The most distinctive residue at this site is a tyrosine on the target's surface. It has charged neighbors, including two consecutive arginines, on one side and a greasy patch of leucine, valine and alanine on the other. The target is a CoA-binding domain-containing protein from Saprospira, and the binder is a 78-residue minibinder. Structures and outcomes alike are computed: the verdicts derive from scoring the interfaces of predicted models, not from measuring binding.

Target sequence: MSTLIIGASSKPDRYAYEAARRLLAIGETVYPLGYRAGKTAGELDILTSIPADLAVDSITLYLRPELQEEYFEQIVALAPKRIIFNPGTENPAFQQRLQAALPQAEIMAACTLVLINLDQY

Starting binder: SEEEQVRRLVRLLKRAVAESGAEIHQSDEELVEFMAFQVRYLKQRFPGASEREIEKLALKVAVDIFLDMDRVPRPYLQ

Backbone model:
């Protein structure tokens, strides 16, 4: 399975950094996307743009609500099976628009680290 | 109150992590926000669970997460 992280971080104390580590540890393919280049989960390169023809099963957001709008079209084009809004990223209007554009997607507010710990990822 | 519940769970989390020889790198405010979210989430996810069962699960999950986060090497601070 594969996951795009939107809002990846090179800082070990950030939840997004640990999420990348944990996703890799459970055998997930991880595409970390962030504003600045760097390394996450040890040596995994942070992407600053979504590669052409990327396909992912899940998107997990670690991005503040006011920064999410610029990703709407790209998220819809990726058409993932699941979109997770982590704590502090909840955006009901944006989530409703995404659900309308992606009727088959599971769109949820949850902590990715907790989902992994509960074997729910 | 929910605030008292969450702050008690944060204190227990900090104790458990410290007893394992690890350090929490998040502020108390960040831990309160994390734990409050998890308690609310777990109550919704497991509506038949008692308050005590929710607290036990929230604490167990948090301890695992923060112990694992502490295993990450950190560069020099200065």
């Amino acid at each position: 399975m594969s996951t795009l992280i939107i809002g990846a971080s090179s800082k070990p104390d950030r939840y997004a950094y640990e999420a990348a580590r944990r996703l890799l540890a459970i055998g997930e393919t991880v595409y970390p996307l962030g504003y600045r280049a760097g390394k996450t989960a040890g040596e995994l390169d942070i992407l600053t743009s979504i590669p052409a023809d990327l396909a992912v099963d899940s998107i997990t957001l670690y991005l503040r609500p006011e920064l999410q709008e610029e990703y709407f079209e790209q998220i819809v084009a990726l058409a993932p099976k699941r979109i997770i809004f982590n704590p502090g990223t909840e955006n009901p209007a944006f989530q409703q628009r995404l659900q309308a554009a992606l009727p088959q997607a599971e769109i949820m507010a949850a902590c990715t680290l907790v989902l992994i710990n509960l074997d729910q990822y | 109150s929910e605030e008292e519940q969450v702050r008690r769970l944060v204190r227990l989390l900090k104790r458990a992590v410290a007893e394992s020889g690890a350090e929490i790198h998040q502020s108390d405010e960040e831990l309160v926000e994390f734990m409050a979210f998890q308690v609310r989430y777990l109550k919704q996810r497991f509506p038949g669970a008692s308050e005590r069962e929710i607290e036990k699960l929230a604490l167990k999950v948090a301890v695992d997460i923060f112990l694992d986060m502490d295993r990450v090497p950190r560069p020099y601070l200065q």

The tyrosine is the target's Tyr15. In the starting model, the binder's Phe34, Phe66 and Met69 lay against it. Asp68 paired with the target's Arg21 and Arg22, while Ile65 and Val61 covered Val114 and its neighbors. Each variant below was built on the running best at that point.

## Phe37Ile + Phe66Ile

Both replacements swapped an aromatic ring for a smaller, branched side chain. Phe37, in the binder's helix 2, packed on the target's Pro87 and Ala110; Phe66, in helix 3, packed on Tyr15. Was the ring needed at either place?

The pair was strongly disfavored by the calculation, so the starting design stayed the running best. Ile37 kept Pro87 and Ala110 and added Glu90 and Ala109, but Ile66 made little contact with Tyr15. The likely reason is that lost aromatic surface, though the two replacements were never separated.

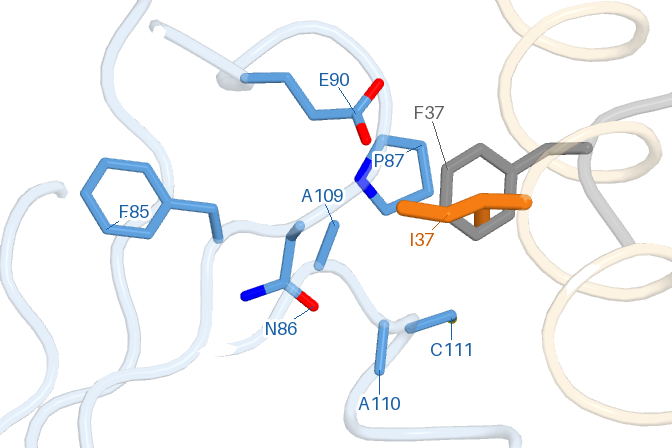
Close-up of Phe37Ile, with the old side chain in gray, the new one in orange, and target residues including Pro87, Glu90, Ala109 and Ala110 in blue. Here and below, any dashes link polar atoms that lie close in one sampled model; some don't hold up in repeat predictions, and the text doesn't count them.

## His25Asp + Asp68Glu

His25, in a binder loop, packed on the target's Asp13. Asp68, in helix 3, formed salt bridges with Arg21 and Arg22, with Glu18 close by. The first replacement introduced an acid; the second lengthened one.

The predicted effect was negative, and the running best was unchanged. Asp25 still touched Asp13, but now as one negative charge beside another, while Glu68 kept the salt bridge to Arg21 and lost the one to Arg22. Like charges at position 25 and weaker pairing at 68 could each have contributed.

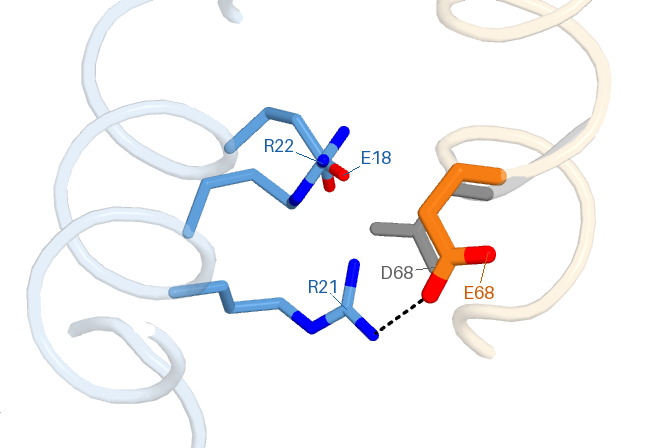
Close-up of Asp68Glu with the target's Glu18, Arg21 and Arg22.

## Phe34Arg + Asp68Gln

Phe34, in helix 2, packed on Tyr15. Asp68 was again the partner of Arg21 and Arg22. This variant put a positive charge at the first position and removed a negative one at the second.

It was computed to be highly unfavorable and was not carried forward. The model did not place the variant reliably, so there were no new contacts to interpret. Charge offers a plausible reason: this face of the target is rich in arginine, and the binder had gained a positive charge while giving up a negative one.

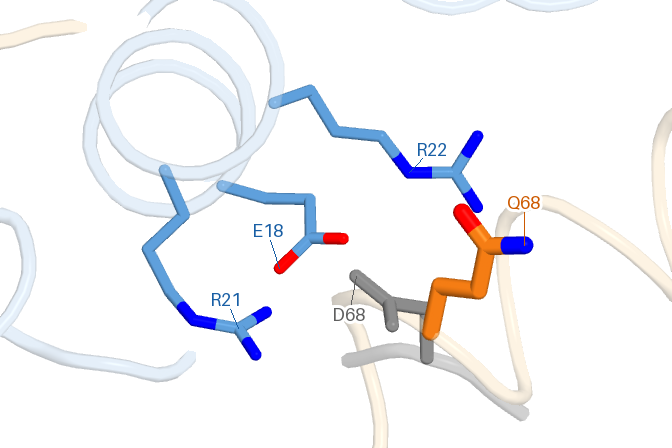
Close-up of Asp68Gln, laid onto the earlier design's pose, with the target's Glu18, Arg21 and Arg22.

## Phe37Ser + Val72Thr

Phe37 still packed on Pro87 and Ala110. Val72, in the loop after helix 3, packed on the target's Pro12, Tyr17 and Arg21. Both replacements were smaller or similar in size, and more polar.

This variant was favored by the calculation, and both replacements were carried forward. Ser37 kept only Pro87. Thr72 held Tyr17 and Arg21 and added hydrogen bonds to Glu18 and Arg21, which suggests that a hydroxyl suits this charged edge better than a purely greasy side chain. Elsewhere, Glu30 gained a salt bridge with Arg14, while Asp64 lost its contacts with Arg22 and Asn117. How much each replacement contributed is unknown.

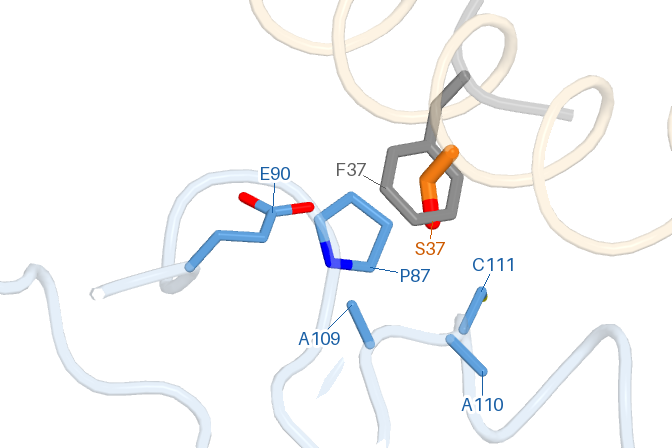
Close-up of Phe37Ser with the target's Pro87, Glu90, Ala109, Ala110 and Cys111.

## Glu30Trp + Ile65His

In the running best, Glu30 of helix 2 formed a salt bridge with the target's Arg14. Ile65, in the middle of helix 3, packed on Leu113, Val114 and Asn117. One replacement traded charge for a large ring, the other grease for a polar ring.

The modelled interaction became much weaker, and the running best stood. No dependable placement came out of the model, so the new contacts are unknown. Losing a charge pair and putting a polar group against a greasy patch are both reasonable suspects.

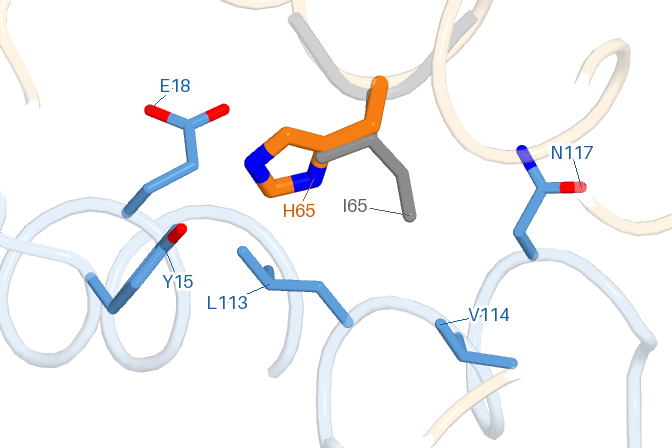
Close-up of Ile65His, laid onto the earlier design's pose, with the target's Tyr15, Glu18, Leu113, Val114 and Asn117.

## Phe34Gly + Ile65Met

Phe34 now packed on Tyr15, Cys111 and Val114, and Ile65 on Leu113, Val114 and Asn117. Glycine removed the first side chain altogether; methionine kept the second greasy but made it more flexible.

The calculation disfavored this pair by a wide margin, and neither replacement was kept. Again the binder's position could not be modelled with confidence. Loss of all the bulk at position 34 is the simplest explanation, but the effect of Ile65Met cannot be separated from it.

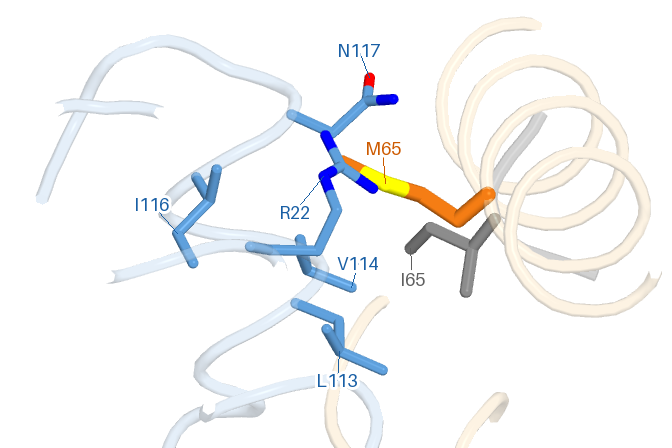
Close-up of Ile65Met, laid onto the earlier design's pose, with the target's Arg22, Leu113, Val114, Ile116 and Asn117.

## Ser37Trp + Asp64Asn

Ser37 made a small contact with Pro87, and Asp64 of helix 3 only grazed Asn117. Here the first position received the largest natural side chain, and the second lost its charge.

The predicted effect was strongly negative, leaving the running best in place. Yet Trp37 gained contacts: it packed on Pro87, Ala110, Cys111 and Val114 and hydrogen-bonded to the backbone of Ala109. Asn64 still only grazed Asn117. Arg45 lost its hydrogen bond to Gln120, and Val61 its packing on Leu118, so the bulk at position 37 may have cost contacts elsewhere.

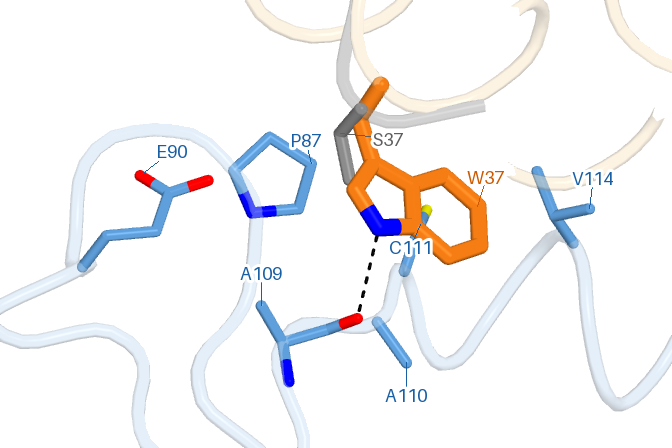
Close-up of Ser37Trp with the target's Pro87, Glu90, Ala109, Ala110, Cys111 and Val114.

## Phe34Tyr + Met69Arg

Phe34 packed on Tyr15, Cys111 and Val114; Met69, near the end of helix 3, packed on Tyr15 and Glu18. The first replacement added just a hydroxyl, the second a long, charged side chain.

This variant was computed to be far less favorable and was set aside. Tyr34 kept Cys111 and Val114 but not Tyr15. Arg69 hydrogen-bonded to the backbone of Pro12, and its own backbone bonded to Arg21, but it too left Tyr15. Losing greasy cover from Tyr15 at two positions probably outweighed the new polar contacts.

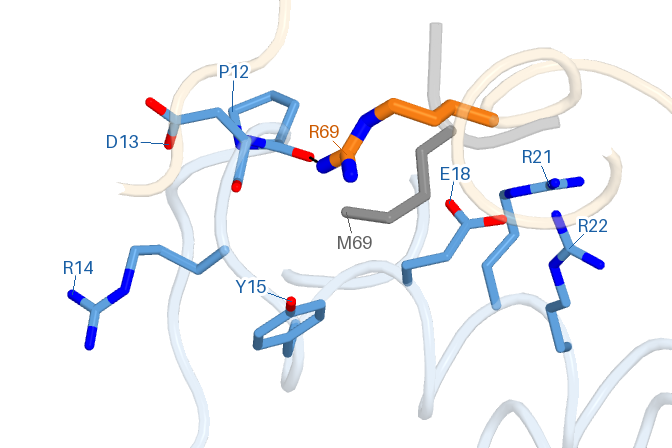
Close-up of Met69Arg with the target's Pro12, Asp13, Arg14, Tyr15, Glu18, Arg21 and Arg22.

## His25Asn + Glu33Arg

His25 packed on Asp13, and Glu33 of helix 2 formed a salt bridge with the target's Arg64. The second replacement reversed the charge there.

The modelled interaction got weaker, and the running best was retained. Asn25 still packed on Asp13. Arg33 lost the salt bridge and had only slight contact with Pro87 and Gly88. Placing arginine near Arg64 is the likely problem, since like charges repel.

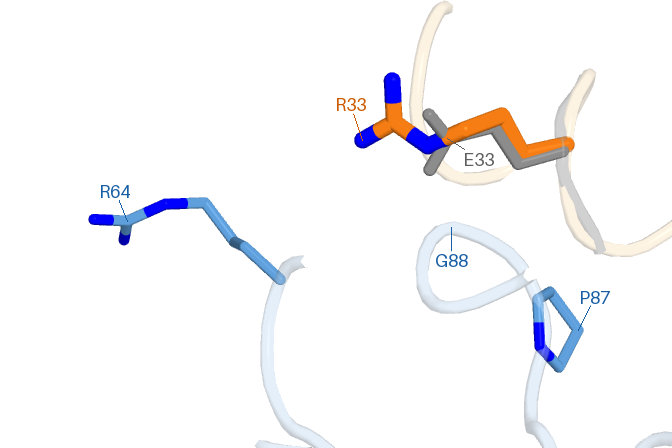
Close-up of Glu33Arg with the target's Arg64, Pro87 and Gly88.

## Glu30Phe + Tyr41Leu

Glu30 formed its salt bridge with Arg14, while Tyr41, farther along helix 2, packed on Leu115. Both replacements were purely greasy.

The calculation came out heavily against them, and nothing was carried forward. With no trustworthy placement, the new contacts could not be read. The lost charge pair with Arg14 is one candidate reason, and the lost ring at position 41 another.

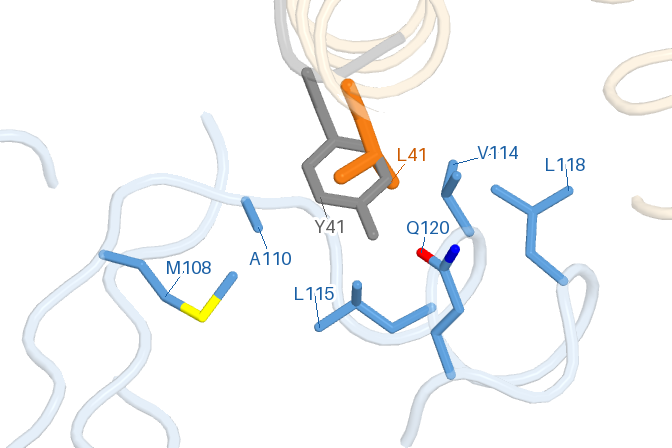
Close-up of Tyr41Leu with the target's Met108, Ala110, Val114, Leu115, Leu118 and Gln120.

## Ile65His + Thr72Arg

Ile65 packed on Leu113, Val114 and Asn117. Thr72 packed on Tyr17 and Arg21 and hydrogen-bonded to Glu18 and Arg21. Histidine returned at position 65 with a different companion.

The variant was computed to be very unfavorable, so the running best remained. The placement was once more too uncertain to interpret. Arginine at 72 would bring positive charge toward Arg21, and histidine would again be a poor match for the greasy patch.

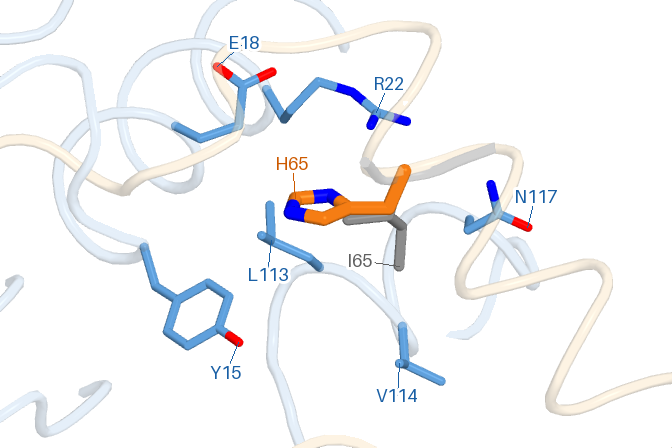
Close-up of Ile65His, laid onto the earlier design's pose, with the target's Tyr15, Glu18, Arg22, Leu113, Val114 and Asn117.

## Glu33Gly + Met69Tyr

Glu33 held the salt bridge with Arg64, and Met69 packed on Tyr15 and Glu18. Glycine deleted one side chain, and tyrosine made the other bulkier and aromatic.

The predicted effect was negative and large; neither replacement was adopted. Gly33 scarcely reached Pro87. Tyr69 still packed on Glu18 and hydrogen-bonded to the backbone of Arg14, but lost Tyr15. The missing charge pair and the missing Tyr15 contact may both have mattered.

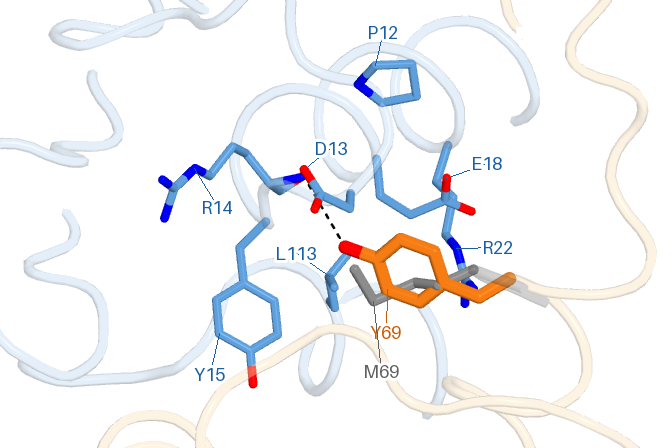
Close-up of Met69Tyr with the target's Pro12, Asp13, Arg14, Tyr15, Glu18, Arg22 and Leu113.

## Gln38Thr + Val61Leu

Gln38, in helix 2, packed on Val114. Val61, in helix 3, packed on Val114, Asn117 and Leu118. The first replacement was shorter, the second slightly longer.

The calculation favored this pair, which joined Ser37 and Thr72 in the running best. Thr38 still packed on Val114, while Leu61 packed on Leu118 alone. With fewer contacts than before, the interface does not explain the gain.

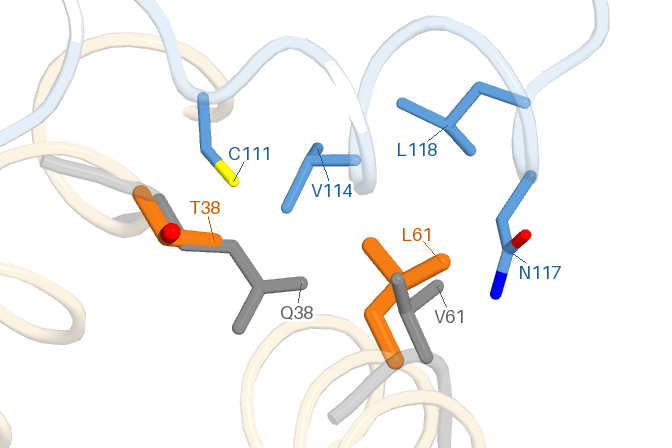
Close-up of Val61Leu and Gln38Thr with the target's Cys111, Val114, Asn117 and Leu118.

## Phe46Tyr + Asp68Glu

Phe46, in a binder loop, had no steady contact with the target. Asp68 formed a salt bridge with Arg22. Glutamate had already been tried at 68, but beside a different replacement.

The predicted effect was neutral, and the running best was kept. Tyr46 hydrogen-bonded to Gln120, whereas Glu68 lost the salt bridge and sat near Glu18, a like charge. A polar gain at one end may have offset a charge loss at the other.

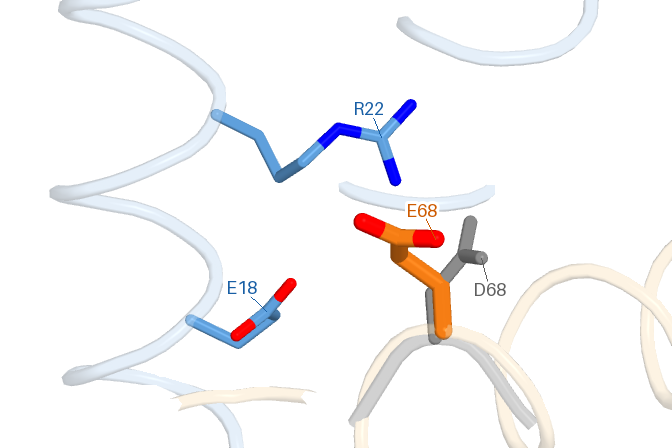
Close-up of Asp68Glu with the target's Glu18 and Arg22.

## Tyr41Phe + Phe46Tyr

Tyr41 packed on Met108, Ala110 and Leu115; Phe46 still lacked a steady contact. In effect, a hydroxyl was removed at one position and added at the other.

The calculation scored the variant level with the running best, which was not replaced. Phe41 kept all three contacts and added Val114, and Tyr46 again hydrogen-bonded to Gln120. The ring at 41 seems to matter more than its hydroxyl.

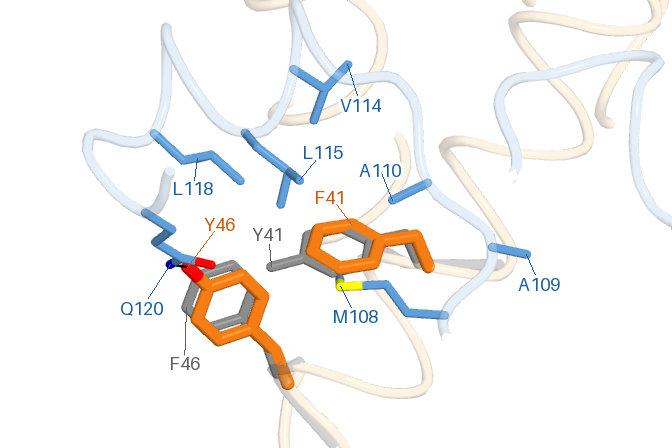
Close-up of Tyr41Phe and Phe46Tyr with target residues including Met108, Ala110, Val114, Leu115 and Gln120.

## Phe34Leu + Pro73Tyr

Phe34 packed on Tyr15, Cys111 and Val114. Pro73, in the loop after helix 3, had only marginal contact with Pro12, Tyr17 and Arg21.

The modelled interaction was essentially unchanged, and neither replacement was carried forward. Leu34 kept Tyr15, gained Pro87 and lost Cys111 and Val114. Tyr73 packed on Pro12 and Asp13. New contacts in the loop may have compensated for the smaller side chain at 34.

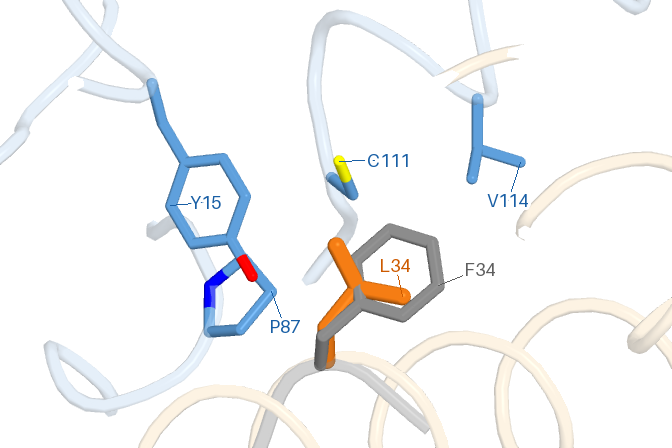
Close-up of Phe34Leu with the target's Tyr15, Pro87, Cys111 and Val114.

## What this target wants from a binder

The overall best carried Phe37Ser, Gln38Thr, Val61Leu and Val72Thr, and the calculation favored it over the starting design.

Final binder: SEEEQVRRLVRLLKRAVAESGAEIHQSDEELVEFMASTVRYLKQRFPGASEREIEKLALKLAVDIFLDMDRTPRPYLQ

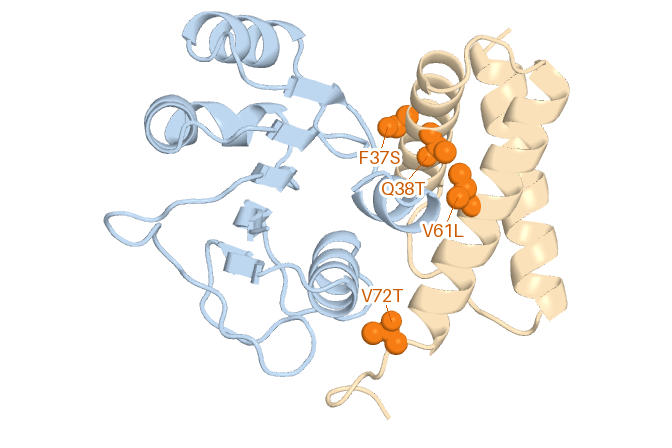
The whole final complex, with the target in pale blue, the binder in pale orange, and the side chains that differ from the start as orange spheres.

The predictions favor greasy cover over Tyr15, supplied by Phe34, Phe66 and Met69. Position 34 tolerated leucine in one pairing, but the variants with arginine, glycine or tyrosine there all fared much worse. So did those with isoleucine at 66, or arginine or tyrosine at 69.

Ile65 belongs against Leu113 and Val114; both variants with histidine there did badly, and methionine was tested only beside a damaging-looking glycine. At 41, an aromatic ring looks right, with or without its hydroxyl.

Around the rim, charge should be matched. The predictions favor acids at 30 and 33, facing Arg14 and Arg64, and an acid at 68 near Arg21 and Arg22, where the verdict on glutamate depended on its companion. Threonine suits position 72 beside Glu18 and Arg21. Position 37 appears to prefer something small: serine came with a gain, tryptophan with a large loss despite its extra contacts.

The things to avoid are positive charge facing the target's arginines, polar groups against its greasy patch, and bulk added merely to raise the number of contacts. Because every variant combined two replacements, these remain leanings rather than isolated effects.